Designing a minibinder against a Piwi domain-containing protein

The target is a Piwi domain-containing protein from Rhizophagus.

Target sequence, possibly a single domain of the protein: MALLQVDPRQLLYSQCCVKPSFKDGKTVEDTITGLVNGTLSPENIPIMRVCILPDGTMHSLDNRRLYAFKEAINRGGTFKTVTVERSSNLNSLKWKMNNSSSENWSQVVVKFNCRPYRN

Starting binder sequence: GITQREAERFLRAQAAKRGLSVRLARLGEFTVVYVRDRRGNTVFPFIDLRKASIRDVERLFLRAVARLRRRAQ

Computed backbone of the complex, before any changes:
């Protein structure tokens, strides 16, 4: 089993943009608020997947969750680490990173209309 | 396909012309191509060398250079 305890602030993104809501309609902002005020535990969020690059850096495949964790900590949430799963889904990582315009994988922009991966 | 040695030789020559450095590293079935400028800006596209031609490697590199130059502005 490839579970790890990591500080979300040390993880990098794999996309330059994230939408402000999850596909179930819940907003990323509501998730952040719940994490900050303790009504939502990090353990209640579906496990975030990460890939480890040859230089030892970790990039998340689940960028909205990473943004929520980072932002919650920044706003005073009391958790320090989260459980993540090391993923071997390198095709997904390649797709996201090769087609992202990001040059700073420590940051992401929140937009309703993230530019999709080129067909 | 192309071997990592062939790709590395080609990429090092291409990078040297432009004052860039290149390092290749394996990641599963992919090769990660780390391209750095003198300021330390880095892009690292992925490629499956087993399925790539030298033209694919060249295109990947030129796209990486464009991304680096955009960041340097």
């Amino acid at each position: 089993m490839a579970l790890l305890q990591v500080d979300p602030r040390q993880l990098l993104y794999s996309q330059c943009c994230v939408k402000p809501s999850f596909k179930d309609g819940k907003t990323v902002e509501d998730t952040i608020t719940g994490l900050v005020n303790g009504t939502l535990s990090p353990e209640n969020i579906p496990i975030m997947r990460v890939c480890i690059l040859p230089d030892g850096t970790m990039h998340s495949l689940d960028n909205r969750r990473l943004y929520a964790f980072k932002e919650a900590i920044n706003r005073g949430g009391t958790f320090k680490t989260v459980t993540v799963e090391r993923s071997s889904n390198l095709n997904s990582l390649k797709w996201k990173m090769n087609n992202s315009s990001s040059e700073n994988w420590s940051q992401v922009v929140v937009k309703f209309n993230c530019r999709p991966y080129r067909n | 396909g192309i071997t990592q040695r062939e790709a590395e030789r080609f990429l090092r020559a291409q990078a040297a012309k432009r004052g860039l450095s290149v390092r290749l590293a394996r990641l599963g079935e992919f090769t990660v191509v780390y391209v750095r400028d003198r300021r330390g800006n880095t892009v690292f596209p992925f490629i499956d060398l087993r399925k790539a031609s030298i033209r694919d490697v060249e295109r990947l590199f030129l796209r990486a250079v464009a991304r680096l130059r955009r960041r340097a502005q």

All structures and binding effects here are computed rather than measured.

1. Assuming the binder acquires Phe44Leu, the complex is predicted to be about as stable as before. On the binder's third strand, Phe44 rests against the target's Leu53, His59, Met97 and Trp105. The smaller leucine reaches only Met97, which binder Phe46 now touches too. The ring's wider reach seems dispensable, but removing it brings no gain, so the starting design remains the running best.

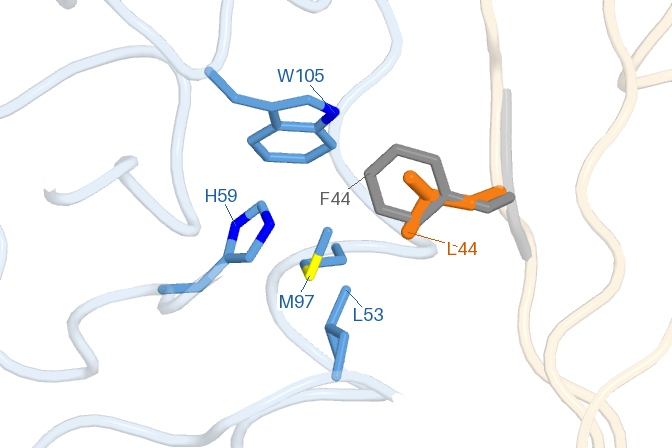
Phe44Leu beside target Leu53, His59, Met97 and Trp105, with the old side chain in gray, the new one in orange and the target's residues in blue. Throughout, dashed lines are the polar contacts of just the one model drawn; the description keeps to bonds found in a majority of the models.

2. If Arg63Gln + Arg67Lys + Arg71Asn is made, the binder is expected to bind about equally well. These arginines on its second helix hydrogen bond to the target backbone at Asn98, Ser100 and Glu103, respectively. Gln63 and Asn71 only graze the target. Lys67 gives up a salt bridge to target Glu103, but bonds to the backbone of Asn98 and Ser100 and leans on Tyr117, which may compensate. The edits are not kept.

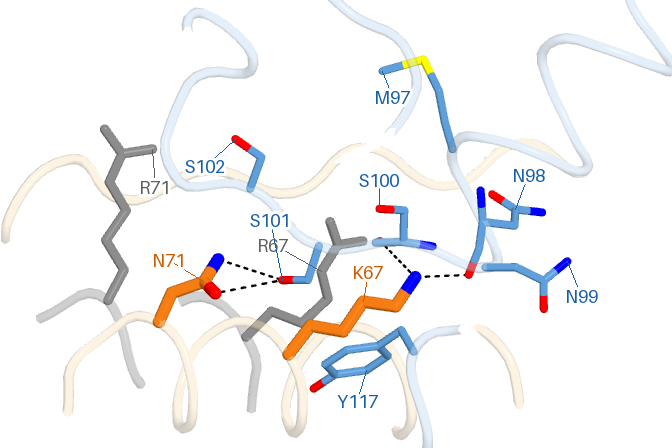
Arg67Lys and Arg71Asn with the target stretch from Met97 to Ser102 and Tyr117.

3. Leu27Ser + Phe46Asn appears highly detrimental to predicted binding. Leu27, on the binder's first strand, lies against target Leu53, Pro54 and Leu90, while Phe46, on the third, meets target Leu93 and Lys94. With small polar residues in both places, the binder has no reliable placement on the target. Lost hydrophobic contact is a likely cause, though this design cannot separate the edits.

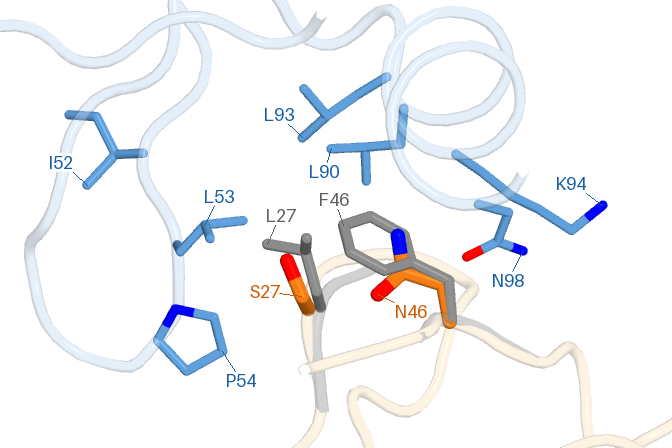
Phe46Asn and Leu27Ser, laid onto the earlier design's pose, near target Leu53, Pro54, Leu90, Leu93 and Lys94.

4. In the Arg26Pro mutant, predicted binding is enhanced. This first-strand position only brushes target Pro54 with either side chain, and binder Phe46 loses its backbone hydrogen bond to target Asn98, so the contacts don't explain the gain. Proline restricts the backbone and might favor a useful local shape. The edit is carried forward into a new running best.

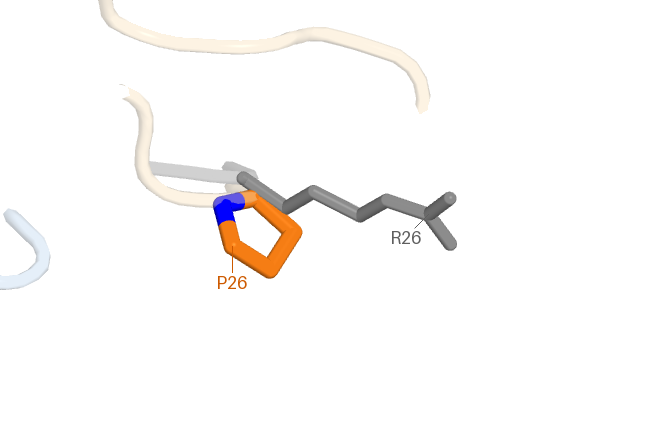
Arg26Pro on the binder, with no target residue close enough to be drawn.

5. With Phe30Gly in the binder, the modelled complex is far less stable. Phe30 sits on the second strand and lays its ring against Leu90, Asn91 and Lys94 on a target helix. Glycine has no side chain to cover that surface and also tends to loosen strands. No convincing bound arrangement emerges, and the edit is dropped.

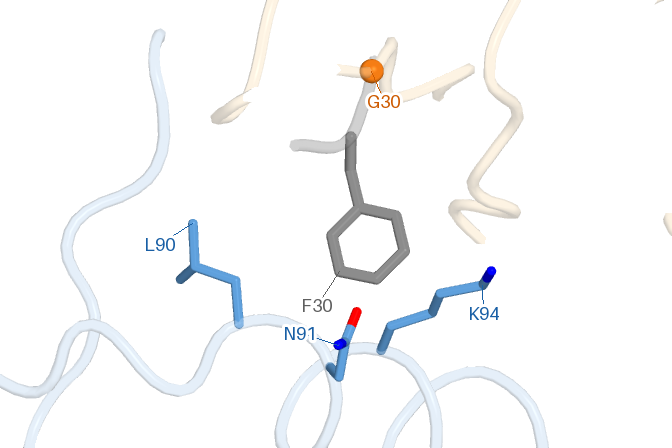
Phe30Gly next to target Leu90, Asn91 and Lys94.

6. If Phe30His is made, the binder is predicted to bind much worse. Histidine still offers a flat ring where phenylalanine meets target Leu90, Asn91 and Lys94, yet the binder's position again becomes uncertain. Since histidine is smaller and more polar, the site probably needs phenylalanine's size and hydrophobicity as well as its flatness. Phe30 stays.

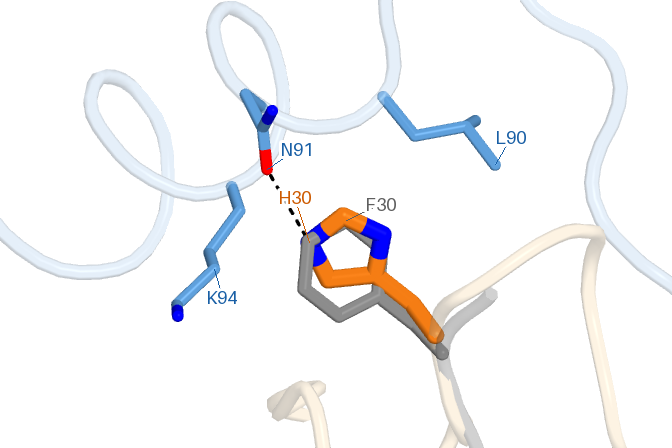
Phe30His with Leu90, Asn91 and Lys94 of the target.

7. Asn41His + Pro45Leu appears beneficial to computed binding. Both edits lie on the binder's third strand, where position 41 has no lasting target contact before or after. Pro45 only skims target Asn98, whereas Leu45 settles against it. Binder Phe46 also rests on Asn98 now and regains its backbone hydrogen bond there. At target Glu103, a salt bridge from binder Arg70 replaces the one from Arg67, and binder Val43 loses contact. The closer fit around Asn98 may explain the gain, although neither edit is tested alone. Both join Arg26Pro in the running best.

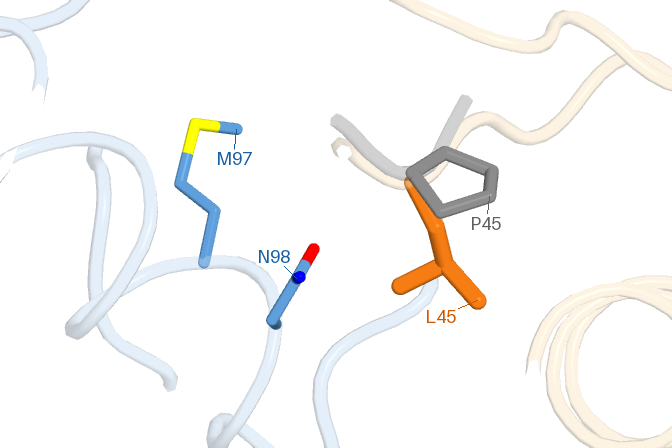
Pro45Leu beside target Met97 and Asn98.

8. For the mutant Leu27Phe + Phe44Leu + Ala64Leu, predicted binding is greatly enhanced. In the running best, binder Leu27 touches target Pro54 and Leu90. The larger Phe27 keeps these and adds Ile52, Leu53 and Leu93, spanning a hydrophobic patch between a target strand and helix. Binder Leu44 keeps target Met97 but lets go of Leu53 and Trp105, and position 64, on the second helix, makes no steady contact either way. Target Glu103 recovers its contact with binder Val43 and its salt bridge with Arg67, while losing the hydrogen bond from Arg71. The new ring is a plausible source of the gain, but it is not isolated, and all three edits are carried forward.

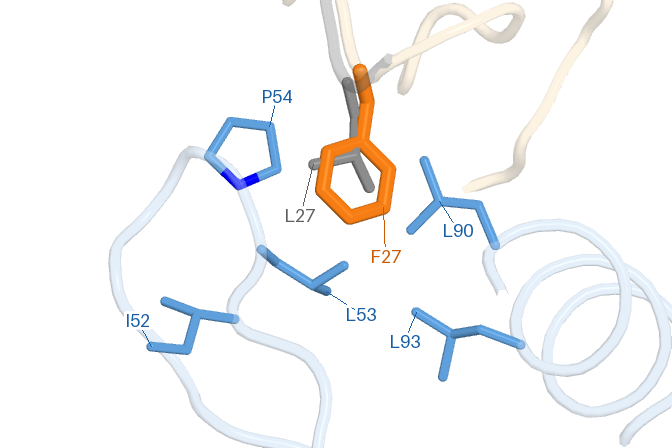
Leu27Phe among target Ile52, Leu53, Pro54, Leu90 and Leu93.

9. Assuming the binder takes on Ala25Gln + Leu45Glu + Phe46Leu, the complex is expected to be far less stable. Before the edits, first-strand Ala25 meets target Pro54, Leu45 meets target Asn98, and Phe46 nestles among target Leu93, Lys94, Met97 and Asn98. Afterward the binder cannot be placed with confidence. Crowding at position 25, a charge at 45 or the missing ring at 46 could each contribute, and none of the edits is kept.

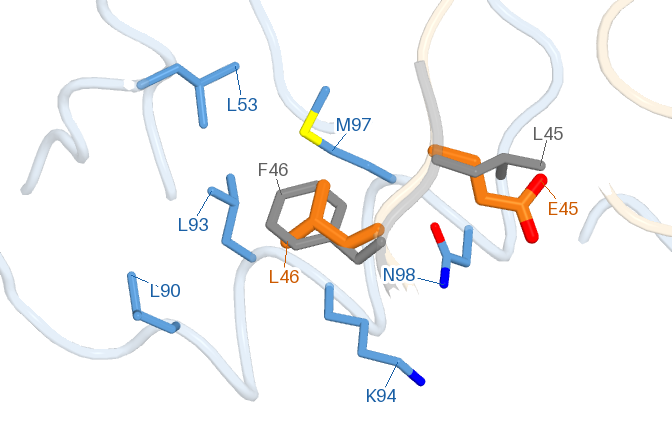
Phe46Leu and Leu45Glu near target Leu93, Lys94, Met97 and Asn98.

10. If Leu68Met is made, the modelled binder binds much worse. Leu68, on the second helix, has no steady target contact, and methionine merely brushes target Glu103. Elsewhere, binder Leu45 and Arg63 lose their hold on target Asn98. Binder Arg67 trades its hydrogen bond to target Met97 for contact with Tyr117, and binder Arg71 gains a bond to the backbone of target Ser101. The helix may sit differently, though the contacts hardly explain so large a loss. Leu68 stays.

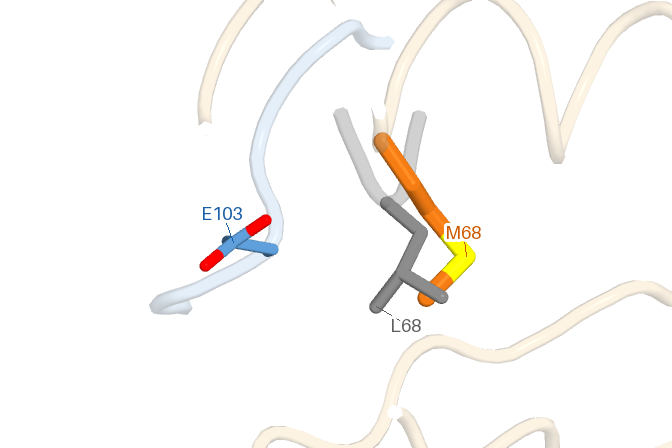
Leu68Met near target Glu103, with the old binder laid onto the new pose.

11. Arg23Ile + Arg67Gln + Arg70Asp looks detrimental to predicted binding. Binder Arg67 hydrogen bonds to the target backbone at Met97, Asn98 and Ser100, and both it and Arg70 form salt bridges with target Glu103. Gln67 scarcely reaches Ser100, while Asp70 loses steady contact and carries a charge that could repel Glu103. On the first strand, Ile23 gives up only faint contact with target Pro54 and Asp55. The lost helix interactions seem the likelier cause, and the running best is unchanged.

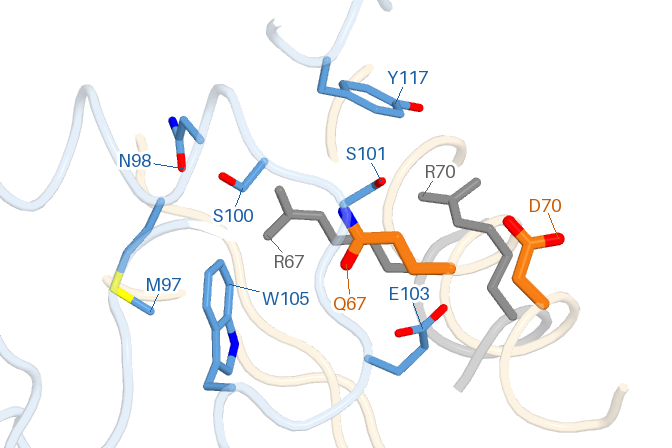
Arg67Gln and Arg70Asp with target residues including Met97, Asn98, Ser100 and Glu103.

12. In the Phe46Asn mutant, computed binding is sharply diminished. A short polar amide replaces the ring that lies among target Leu93, Lys94, Met97 and Asn98, and no dependable binding position remains. Asparagine could in principle make the same backbone hydrogen bond to Asn98, so this single edit points to the importance of the side chain itself. Phe46 stays.

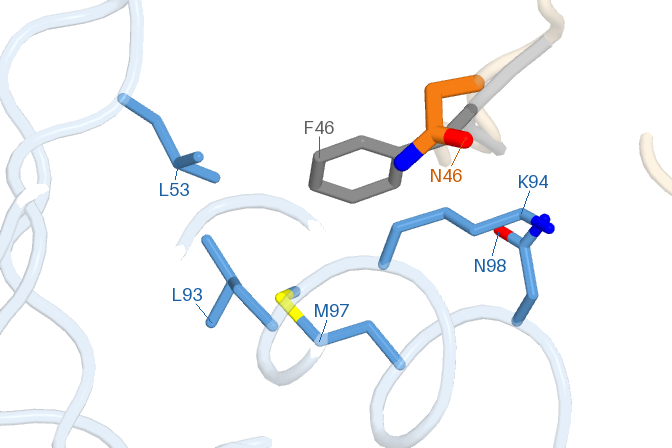
Phe46Asn, laid onto the earlier design's pose, with target Leu53, Leu93, Lys94, Met97 and Asn98.

13. Should the binder acquire Leu45Asp + Phe46Leu, the complex is predicted to be much less stable. Asp45 leaves target Asn98 for a salt bridge with Lys94. Leu46 also engages only Lys94, through its side chain and backbone. Binder Phe27, Val43 and Arg63 lose their links to target Leu93, Glu103 and Asn98, respectively, while binder Leu44 and Arg71 pick up target Leu53 and Asn104. The new salt bridge seems a poor exchange for a broad fit against the target helix, and the edits are dropped.

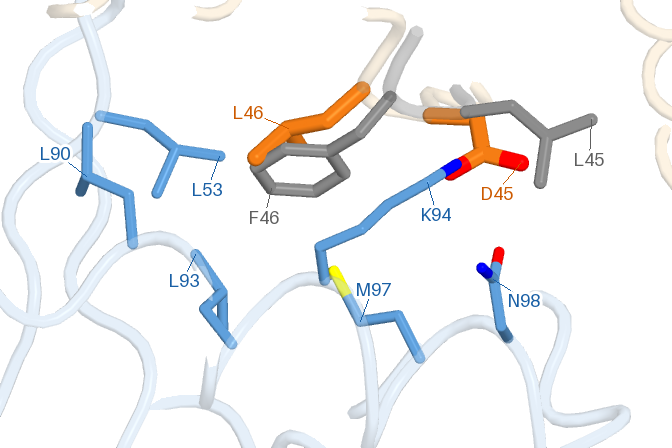
Phe46Leu and Leu45Asp beside target Leu93, Lys94, Met97 and Asn98.

14. If Glu29Asp + Phe30Trp + Arg71Thr is made, the binder is expected to bind worse. Trp30 keeps phenylalanine's contacts with target Leu90, Asn91 and Lys94 and adds a hydrogen bond to Asn91. However, binder loop position 29 loses its light touch on Asn91, Thr71 hardly reaches target Glu103, and binder Arg70 lies less closely against that glutamate. Tryptophan may be too bulky, or the other edits may outweigh a harmless swap. The running best stands.

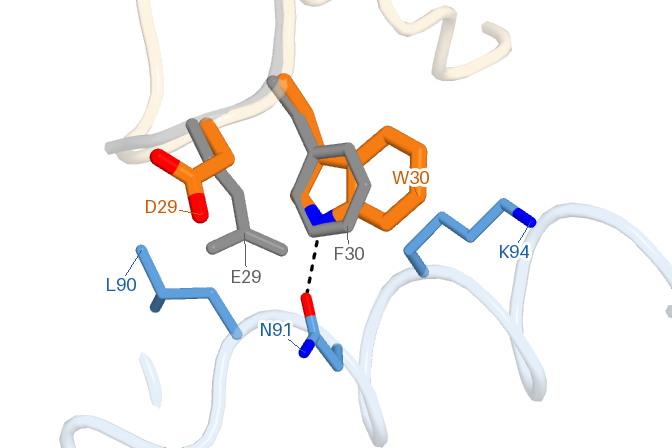
Phe30Trp and Glu29Asp near target Leu90, Asn91 and Lys94.

15. Ala25Glu + Phe46Asn appears very harmful to modelled binding. A long acidic side chain replaces the methyl group beside target Pro54, the ring facing the target helix is gone, and the binder finds no clear seat. Phe46Asn does similar damage alone in design 12, so this result says little about position 25. Neither edit is kept.

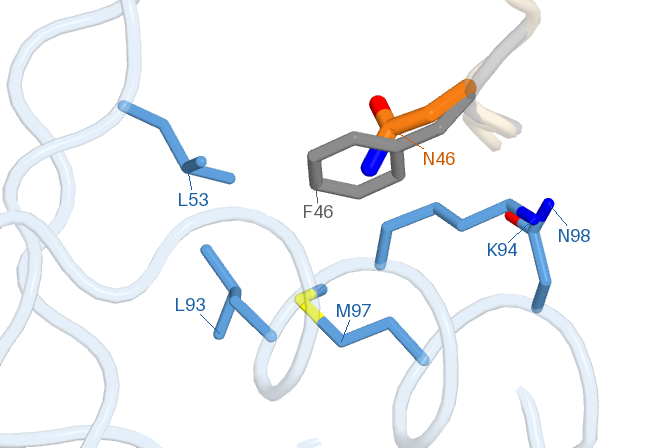
Phe46Asn, overlaid on the earlier design's pose, among target Leu53, Leu93, Lys94, Met97 and Asn98.

16. For the mutant Phe46Val + Arg63Met + Arg71Pro, predicted binding is greatly diminished. Val46 keeps the backbone hydrogen bond to target Asn98, but its short side chain reaches only Lys94, suggesting that hydrophobicity without size is insufficient. Met63 and Pro71 lose the arginines' contacts with target Asn98 and Glu103, and proline may disturb the helix. Binder Phe27 also slips off target Ile52, and binder Arg67 loses its salt bridge. The cause may be shared among the edits, and all are dropped.

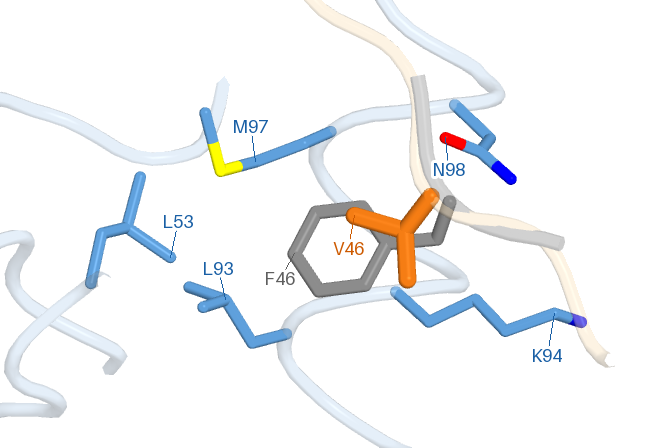
Phe46Val with target Leu53, Leu93, Lys94, Met97 and Asn98.

17. Assuming the binder acquires Phe30Glu + Phe61Tyr, the computed complex is far less stable. Glu30 forms a salt bridge with target Lys94 but abandons Leu90 and Asn91. Binder Phe27 loses target Ile52, and binder Phe46 loses target Leu93. Position 61, on the second helix, has no steady target contact with either residue, though an indirect effect is possible. As in design 13, pairing with the lysine's charge does not seem to replace nonpolar contact, and the edits are not kept.

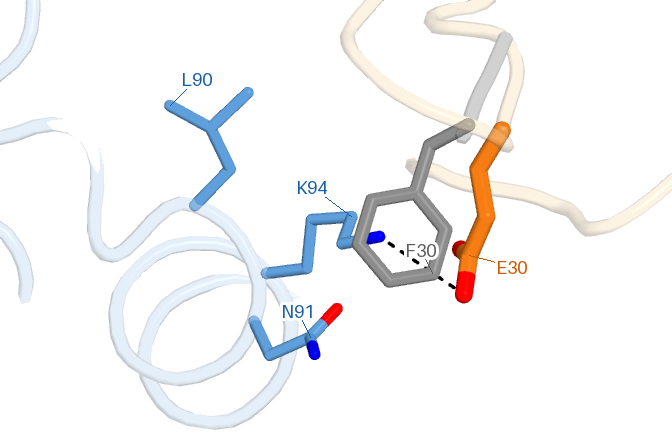
Phe30Glu beside target Leu90, Asn91 and Lys94.

The overall best is design 8, which carries Arg26Pro + Leu27Phe + Asn41His + Phe44Leu + Pro45Leu + Ala64Leu. It is predicted to bind far better than the starting design, and its interface is modelled with confidence.

Final binder sequence: GITQREAERFLRAQAAKRGLSVRLAPFGEFTVVYVRDRRGHTVLLFIDLRKASIRDVERLFLRLVARLRRRAQ

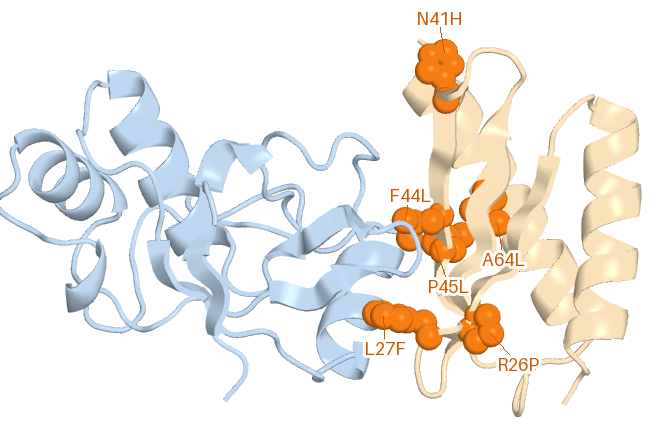
The whole final complex, with the target in pale blue, the binder in pale orange and the side chains that differ from the start as orange spheres.

Against this target, the predictions favor a binder whose strands present phenylalanines at positions 27, 30 and 46. Phe27 spans the patch formed by target Ile52, Leu53, Pro54, Leu90 and Leu93. Phe30 covers target Leu90, Asn91 and Lys94, and Phe46 fits among target Leu93, Lys94, Met97 and Asn98. Single edits support Phe30 and Phe46, while the case for Phe27 rests on a combined change. Around these rings, the predictions favor proline at binder position 26 and, with less certainty, leucine at 45 against target Asn98. Leucine is enough at position 44.

On the binder's second helix, the favored designs keep positive side chains at 67 and 70, facing target Glu103 and the nearby backbone. Arg63 and Arg71 look more replaceable, since polar substitutes are tolerated alongside Lys67.

The main things to avoid are small or polar residues at binder positions 30 and 46, and acids at 30 or 45 that trade a close fit for a salt bridge to target Lys94. Removing the positive charges at 67 and 70 together is also disfavored, as is methionine at 68, where a mild edit with almost no target contact carries a large predicted cost.